User: The target is an iron-sulfur cluster biosynthesis family protein from Enterococcus.

Target sequence: MRILLDEAAKAKLLSYLGSDKVLLLTFEDGVGPYSQHAMIHMQTQFSINIISSKMEKNDYNEKIPSEIGDFWIKGYSKEELQEELRIKFNPRLSTFSLSGEGGMIDDNLGLIDFTKN

Starting nanobody: EVQLVESGGGLVQAGGSLRLSCAASGFLPGILARTWYRQAPGKEREWVAAILSSGSTVYADSVKGRFTISRDNSKNTVYLQMNSLKPEDTAVYYCNVVKLRGSERVEDYWGQGTQVTVSS

Backbone model:
Amino acid sequence: MRILLDEAAKAKLLSYLGSDKVLLLTFEDGVGPYSQHAMIHMQTQFSINIISSKMEKNDYNEKIPSEIGDFWIKGYSKEELQEELRIKFNPRLSTFSLSGEGGMIDDNLGLIDFTKN
Amino acid sequence: EVQLVESGGGLVQAGGSLRLSCAASGFLPGILARTWYRQAPGKEREWVAAILSSGSTVYADSVKGRFTISRDNSKNTVYLQMNSLKPEDTAVYYCNVVKLRGSERVEDYWGQGTQVTVSS
């Protein structure tokens, strides 16, 4: 599996990254400390999270390489993902999207920075 | 290990121009972005402009049309051309590198900063 990013997504995410930061791709199923809510309808939802290297990530036991470093995932959530993932950012709407070779996965992919309290 | 040295700061009148330089030393594989930040006294550090490894440039709204980021890869140097300077541009300007070390590590490096003062 790999994640490709458009240039806008790279620019946006790199402004949050640094030596003590870790990227997550969180399946929003209500499991673990960083899922903000369970899926409301049978619609798949994810979020991008920034955490500190000191913060707990026990549930995040698998990783997906990208151009900007690894995204850690809850390993079972790969059943909702594909081999070639793409993250895009629309700066006008301040929204991300997640797609794969089979099409759109989440057209409103959130970004939550947990290092800012 | 990467070391960054900023230069080109100084005192300038409003409407004037300055060109900042950020020279990097060391072997720089895995660079993701080179970025200028600034910090005015008593304020948080503010993102200003970045050049990605692809050559794509991105600017904060407050500097668009006035500032231009560029690079010379043969000298491992990034520049910030600052035109139409305003007193609110007064700050210490820092250069930053974000790079990938190995497959999973994102590291950042900072210069010591160069003072820019814009007088009215």

Reply: All structures and binding outcomes here are computed predictions, not measurements.

User: The first round makes L32N, S54T, E107D and D108S in the binder. What happens?

Reply: Leu32 rests against target Leu14 and Ile68, and Ser54 hydrogen-bonds to target Glu7. Asp108 meets target Gly18 and hydrogen-bonds to target Ser19, which binder Glu107 grazes. The calculation strongly disfavors the set, finding no reliable binding pose. Putting polar asparagine against a hydrophobic patch may contribute.

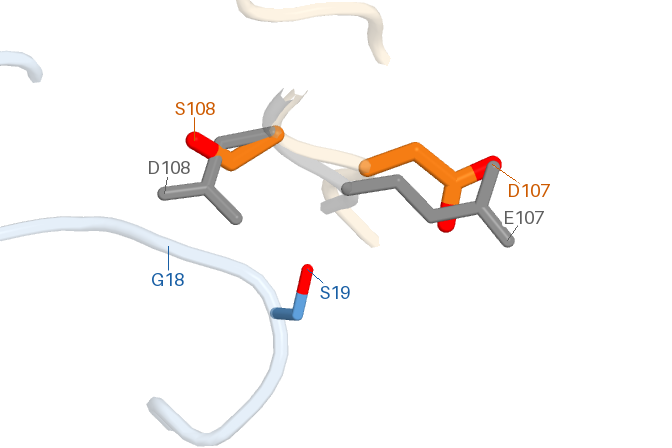
D108S and E107D overlaid on the earlier pose near target Gly18 and Ser19, with old side chains gray, new ones orange and target residues blue. Here and below, any dashes link polar atoms that lie close in one sampled model; the discussion ignores those that don't recur across predictions.

User: What about L52Y with L100G?

Reply: Leu52 lies against target Ala11, while Leu100 skims target Glu67, Ile68 and Gly69. This pair is heavily disfavored, with no dependable placement. Tyrosine might crowd the target helix, or glycine might loosen the binder's CDR3 loop.

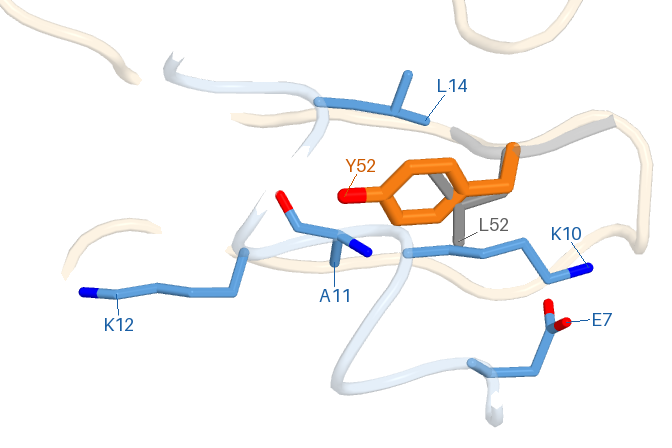
L52Y overlaid on the earlier pose near target Glu7, Ala11 and Leu14.

User: And S54Q with S103P?

Reply: Ser54 bonds to target Glu7, and Ser103 brushes target Gly69 and Asp70. The calculation disfavors this by a wide margin. No clear pose emerges, perhaps because glutamine overshoots the hydrogen bond or proline constrains CDR3.

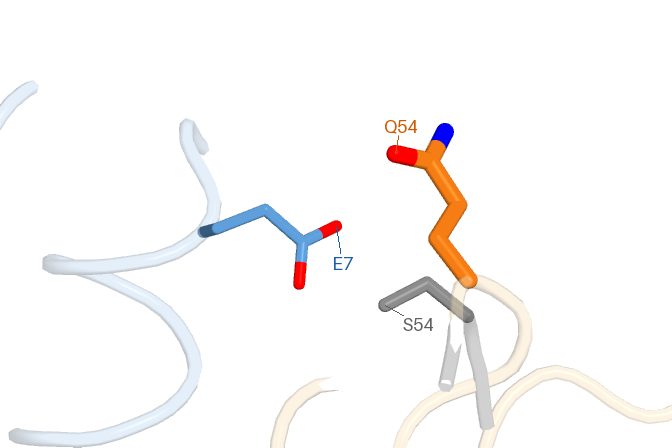
S54Q beside target Glu7.

User: How do L52F and S54N fare?

Reply: These CDR2 positions contact target Ala11 and Glu7, respectively. The variant is strongly disfavored and cannot be placed reliably. Both side chains grow, so room beside the helix may be limited.

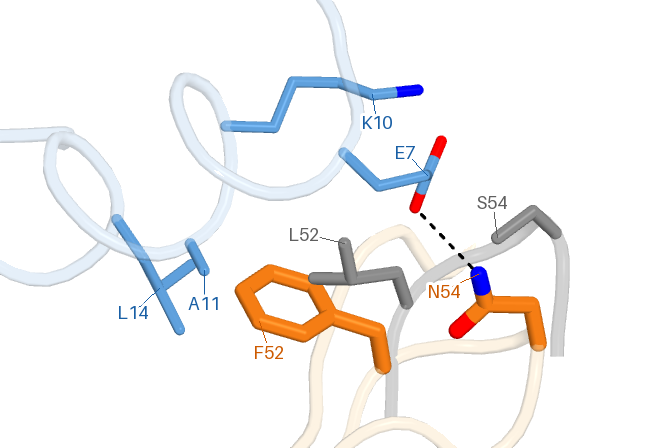
L52F and S54N near target Glu7 and Ala11.

User: What does E107T do alone?

Reply: Glu107, in CDR3, only grazes target Ser19. The calculation is indifferent, so the starting design stays. Threonine hydrogen-bonds to target Asp20, and binder Ser103 to target Asp70, but binder Glu104 loses its salt bridge to target Lys63. Such gains and losses may cancel.

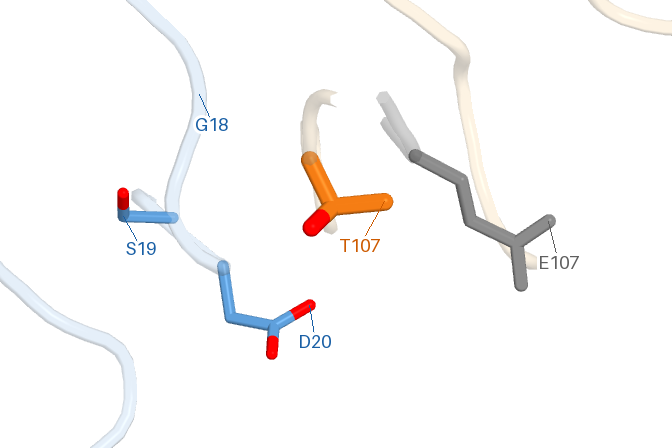
E107T near target Ser19 and Asp20.

User: What comes of V58F, V106S, E107S and D108A?

Reply: Val58 in CDR2 touches target Ala11, and Val106 touches target Leu17 and Gly18. Glu107 and Asp108 sit by target Ser19, the latter hydrogen-bonded to it. The combination is favored and becomes the best design so far.

Phe58 spreads across target Glu7, Ala8 and Ala11. Ser106 still touches Leu17 and bonds to the target backbone at Gly18, Asp20 and Lys21. Ser107 makes little contact, and Ala108 keeps the backbone bond to Ser19. The ring's wider coverage of the helix may help, though no replacement is isolated.

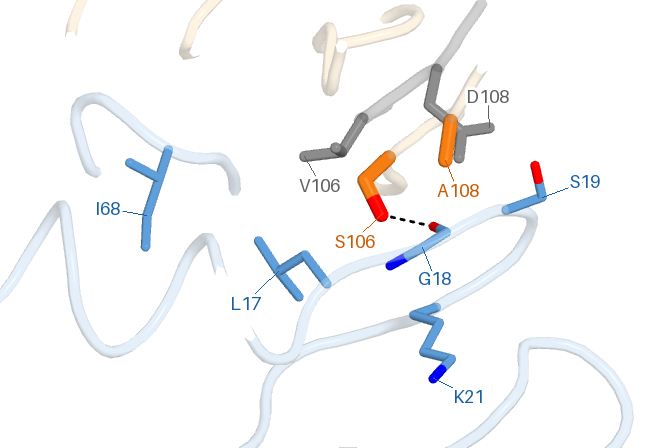
V106S and D108A near target Leu17, Gly18 and Ser19.

User: On that design, what about S106V?

Reply: Ser106 holds those backbone bonds and the contact with target Leu17. The calculation favors the reversal, which is carried forward. Valine gives up the bonds and nestles against target Leu17 and Gly18, while the backbone bond to target Asp70 shifts from binder Ser103 to Glu104. Nonpolar packing seems worth more here than hydrogen bonds that compete with water.

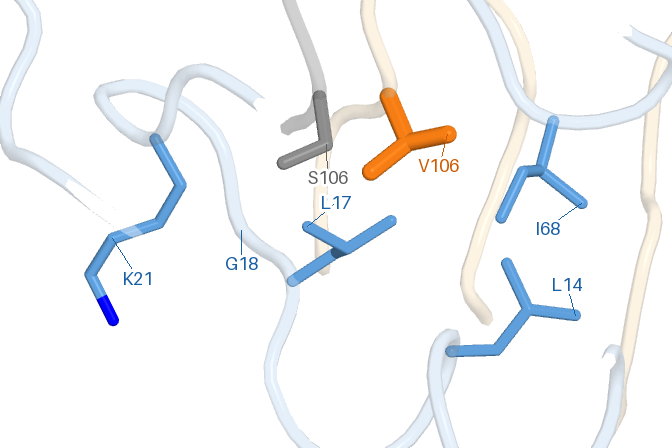
S106V near target Leu14, Leu17 and Gly18.

User: What follows from V98K and S107E?

Reply: In CDR3, Val98 lightly touches target Leu14, and Ser107 skims target Gly18 and Ser19. The pair is favored, giving a new best design so far. Lys98 lies along target Leu17 and bonds to the backbones of Leu14 and Leu17, while binder Glu107 remains peripheral. Lysine plausibly suits the exposed carbonyls at the helix's end, although its effect is not separated from its partner's.

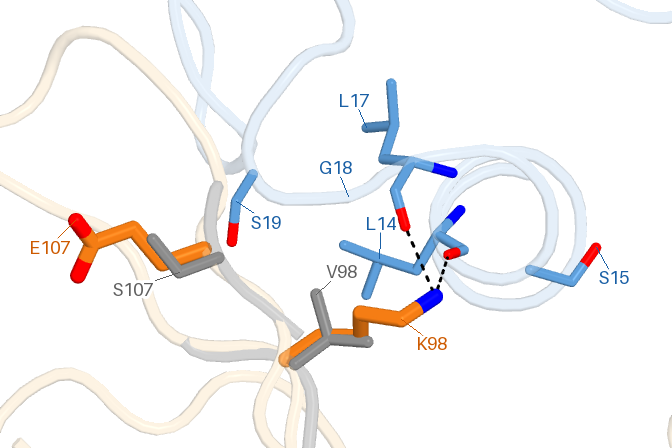
V98K and S107E near target Leu14, Leu17 and Ser19.

User: And S103G?

Reply: Ser103 just reaches target Gly69 and Asp70. The replacement is neither favored nor disfavored, and is not kept. Glycine makes the same faint contacts, suggesting the hydroxyl adds little.

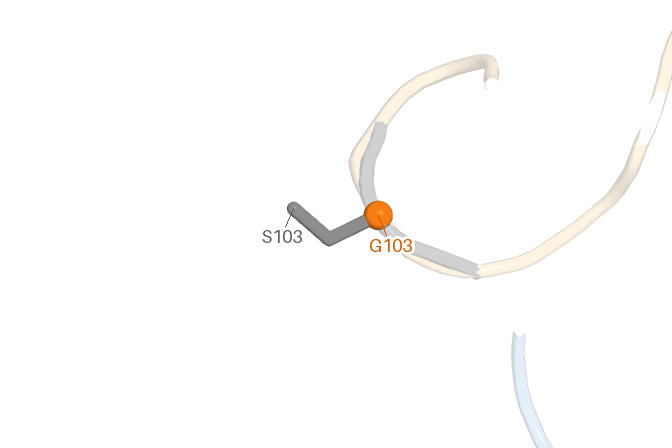
S103G, with no target residue close enough to draw.

User: How does a round of K98A, L100F, V106M and E107N go?

Reply: Lys98 bonds to the target backbone, Leu100 meets target Ile68, Val106 meets target Leu14 and Leu17, and Glu107 grazes target Ser19. The calculation sharply disfavors the set and yields no trustworthy pose. Alanine cannot make lysine's bonds, and the larger residues at 100 and 106 may crowd each other.

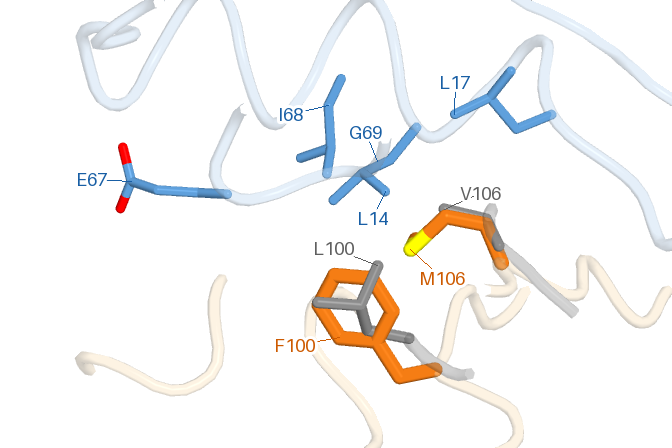
V106M and L100F near target Leu14, Leu17 and Ile68.

User: What about A33E, L52V, S54H and A108N?

Reply: Ala33 brushes target Leu14, Leu52 covers target Glu7 and Ala11, Ser54 bonds to Glu7, and Ala108's backbone bonds to target Ser19. These replacements are strongly disfavored, leaving the pose uncertain. A charge beside Leu14 or a disturbed CDR2 fit could be responsible.

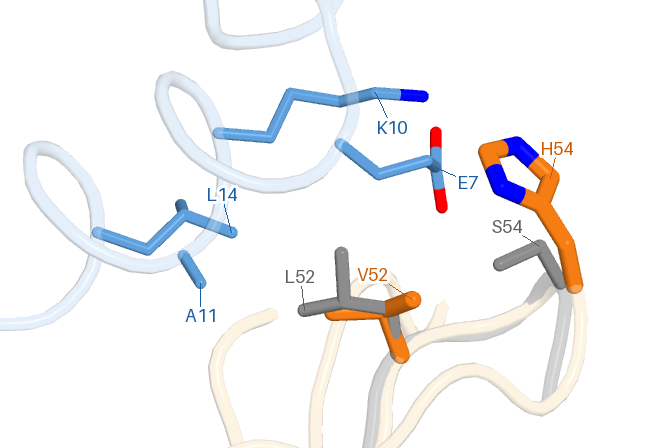
L52V and S54H overlaid on the earlier pose near target Glu7 and Ala11.

User: What does V106I do?

Reply: Val106 sits against target Leu14 and Leu17. The result is about level, so valine stays. Isoleucine also reaches target Ile68, so there appears to be room for it, but the added contact brings no evident advantage.

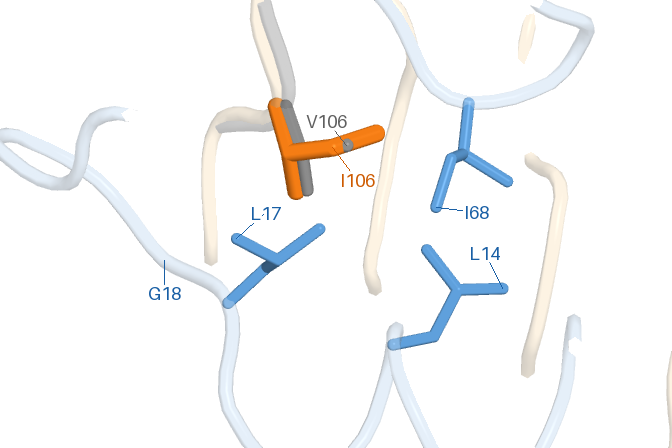
V106I near target Leu14, Leu17 and Ile68.

User: And L32S with F58I?

Reply: Leu32 contacts target Leu14 and Ile68, and Phe58 spans target Glu7, Ala8 and Ala11. The calculation heavily disfavors the pair. No convincing pose remains, possibly because both replacements remove hydrophobic surface.

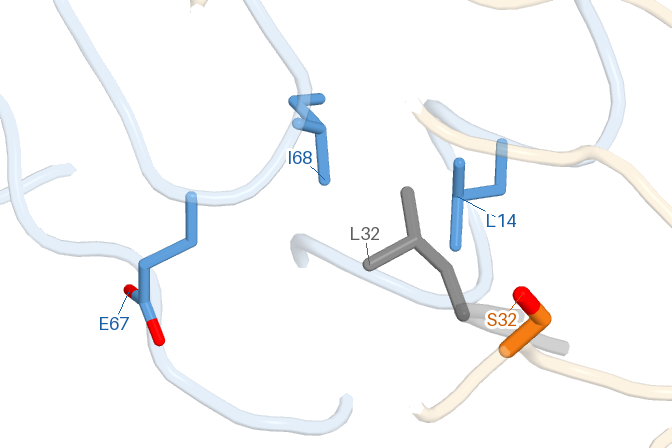
L32S overlaid on the earlier pose near target Leu14 and Ile68.

User: How about P29D and R34M?

Reply: Neither CDR1 residue touches the target consistently. The outcome is essentially unchanged, and the pair is dropped. The new residues make no lasting contact either, which probably explains the tolerance.

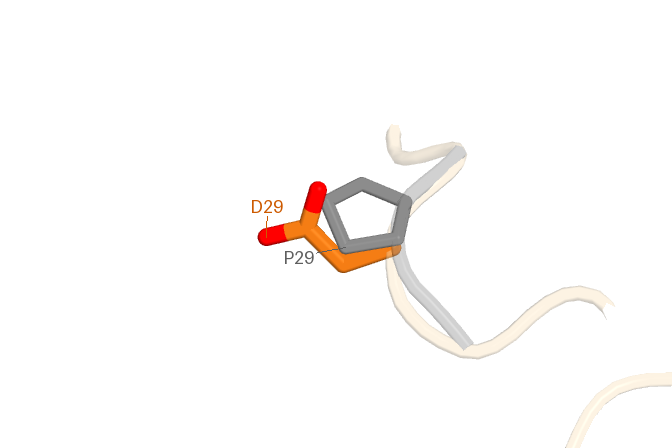
P29D, with no target residue close enough to draw.

User: What happens with L32V, S54G, S103D and V106T?

Reply: Leu32 bridges target Leu14 and Ile68, Ser54 bonds to target Glu7, Ser103 skims target Gly69 and Asp70, and Val106 meets target Leu14 and Leu17. This round is strongly disfavored. Val32 no longer reaches Ile68, and Gly54 loses Glu7. Asp103 stays peripheral, while Thr106 keeps its packing and bonds to Ile68's backbone. The losses at 32 and 54 are plausible causes, though neither is isolated.

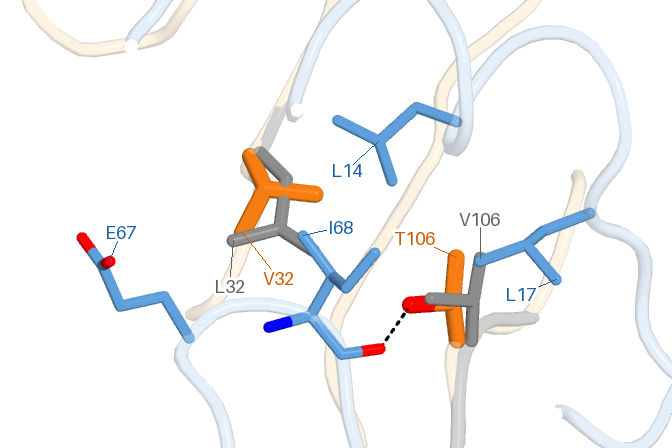
V106T and L32V near target Leu14, Leu17 and Ile68.

User: And G30N with S103G?

Reply: Gly30 has no stable target contact, and Ser103 grazes target Gly69 and Asp70. The calculation shows no preference, so neither is adopted. Both positions stay marginal, which may explain this, although binder Val106 loses its contact with target Leu14.

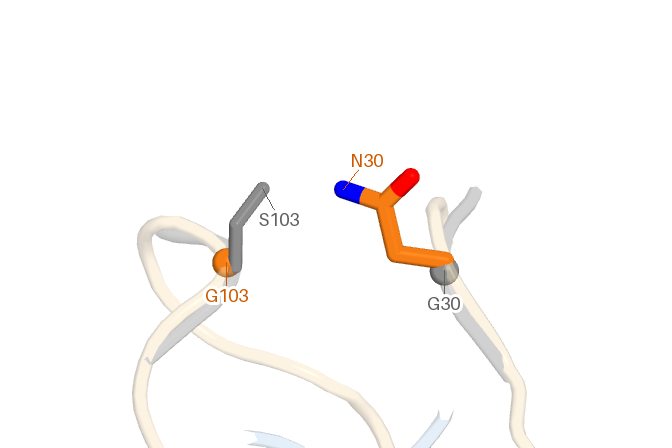
S103G and G30N, with no target residue close enough to draw.

User: What about A33M and S56K?

Reply: Ala33 brushes target Leu14, while Ser56 touches and hydrogen-bonds to target Glu7. The variant comes out about even with the best design so far, which stays. Met33 settles against target Ala11 and Leu14, and Lys56 touches Glu7 without the bond. Either that bond is dispensable or the added packing compensates.

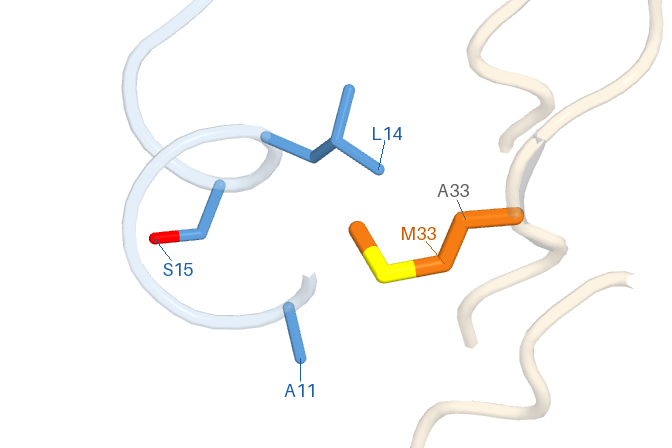
A33M near target Ala11, Leu14 and Ser15.

User: Which design is best overall, and what does this target want?

Reply: The design carrying V58F, V98K and D108A is best, and the calculation strongly favors it over the start.

Final sequence: EVQLVESGGGLVQAGGSLRLSCAASGFLPGILARTWYRQAPGKEREWVAAILSSGSTFYADSVKGRFTISRDNSKNTVYLQMNSLKPEDTAVYYCNVKKLRGSERVEAYWGQGTQVTVSS

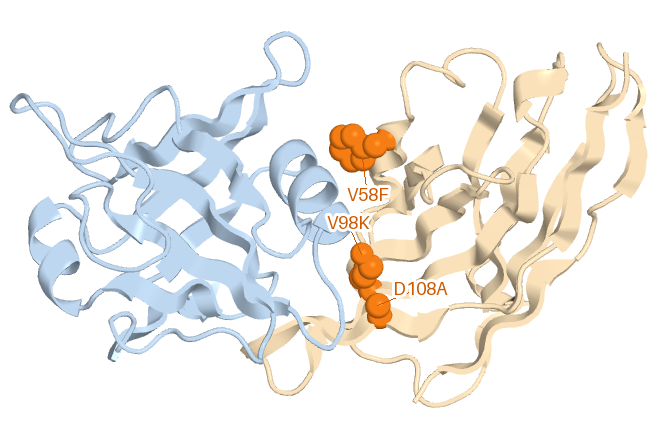
The final complex, with the target pale blue, the binder pale orange and side chains changed from the start as orange spheres.

Its interface is confidently predicted. The predictions favor hydrophobic cover for target Leu14, Leu17 and Ile68, supplied by binder Leu32, Leu100 and Val106. The clearest evidence is at 106, where valine is preferred to serine and isoleucine does about as well as valine.

Along the target helix, they favor binder Leu52 and aromatic Phe58 over Ala11, with small Ser54 bonding to target Glu7. Binder framework residues Tyr37 and Trp47 meet target Ser15, and Lys98 offers a long hydrogen-bond donor at the helix's end. Binder Glu104 and Ala108 use their backbones to hold target Asp70 and Ser19, so 108 appears not to need an acid.

The predictions argue against shrinking Leu32 or making it polar, and against resizing Leu52 or Ser54. Every variant doing so is strongly disfavored, though always with other replacements present. Peripheral positions tolerate several changes, but extra contacts alone do not ensure better predicted binding.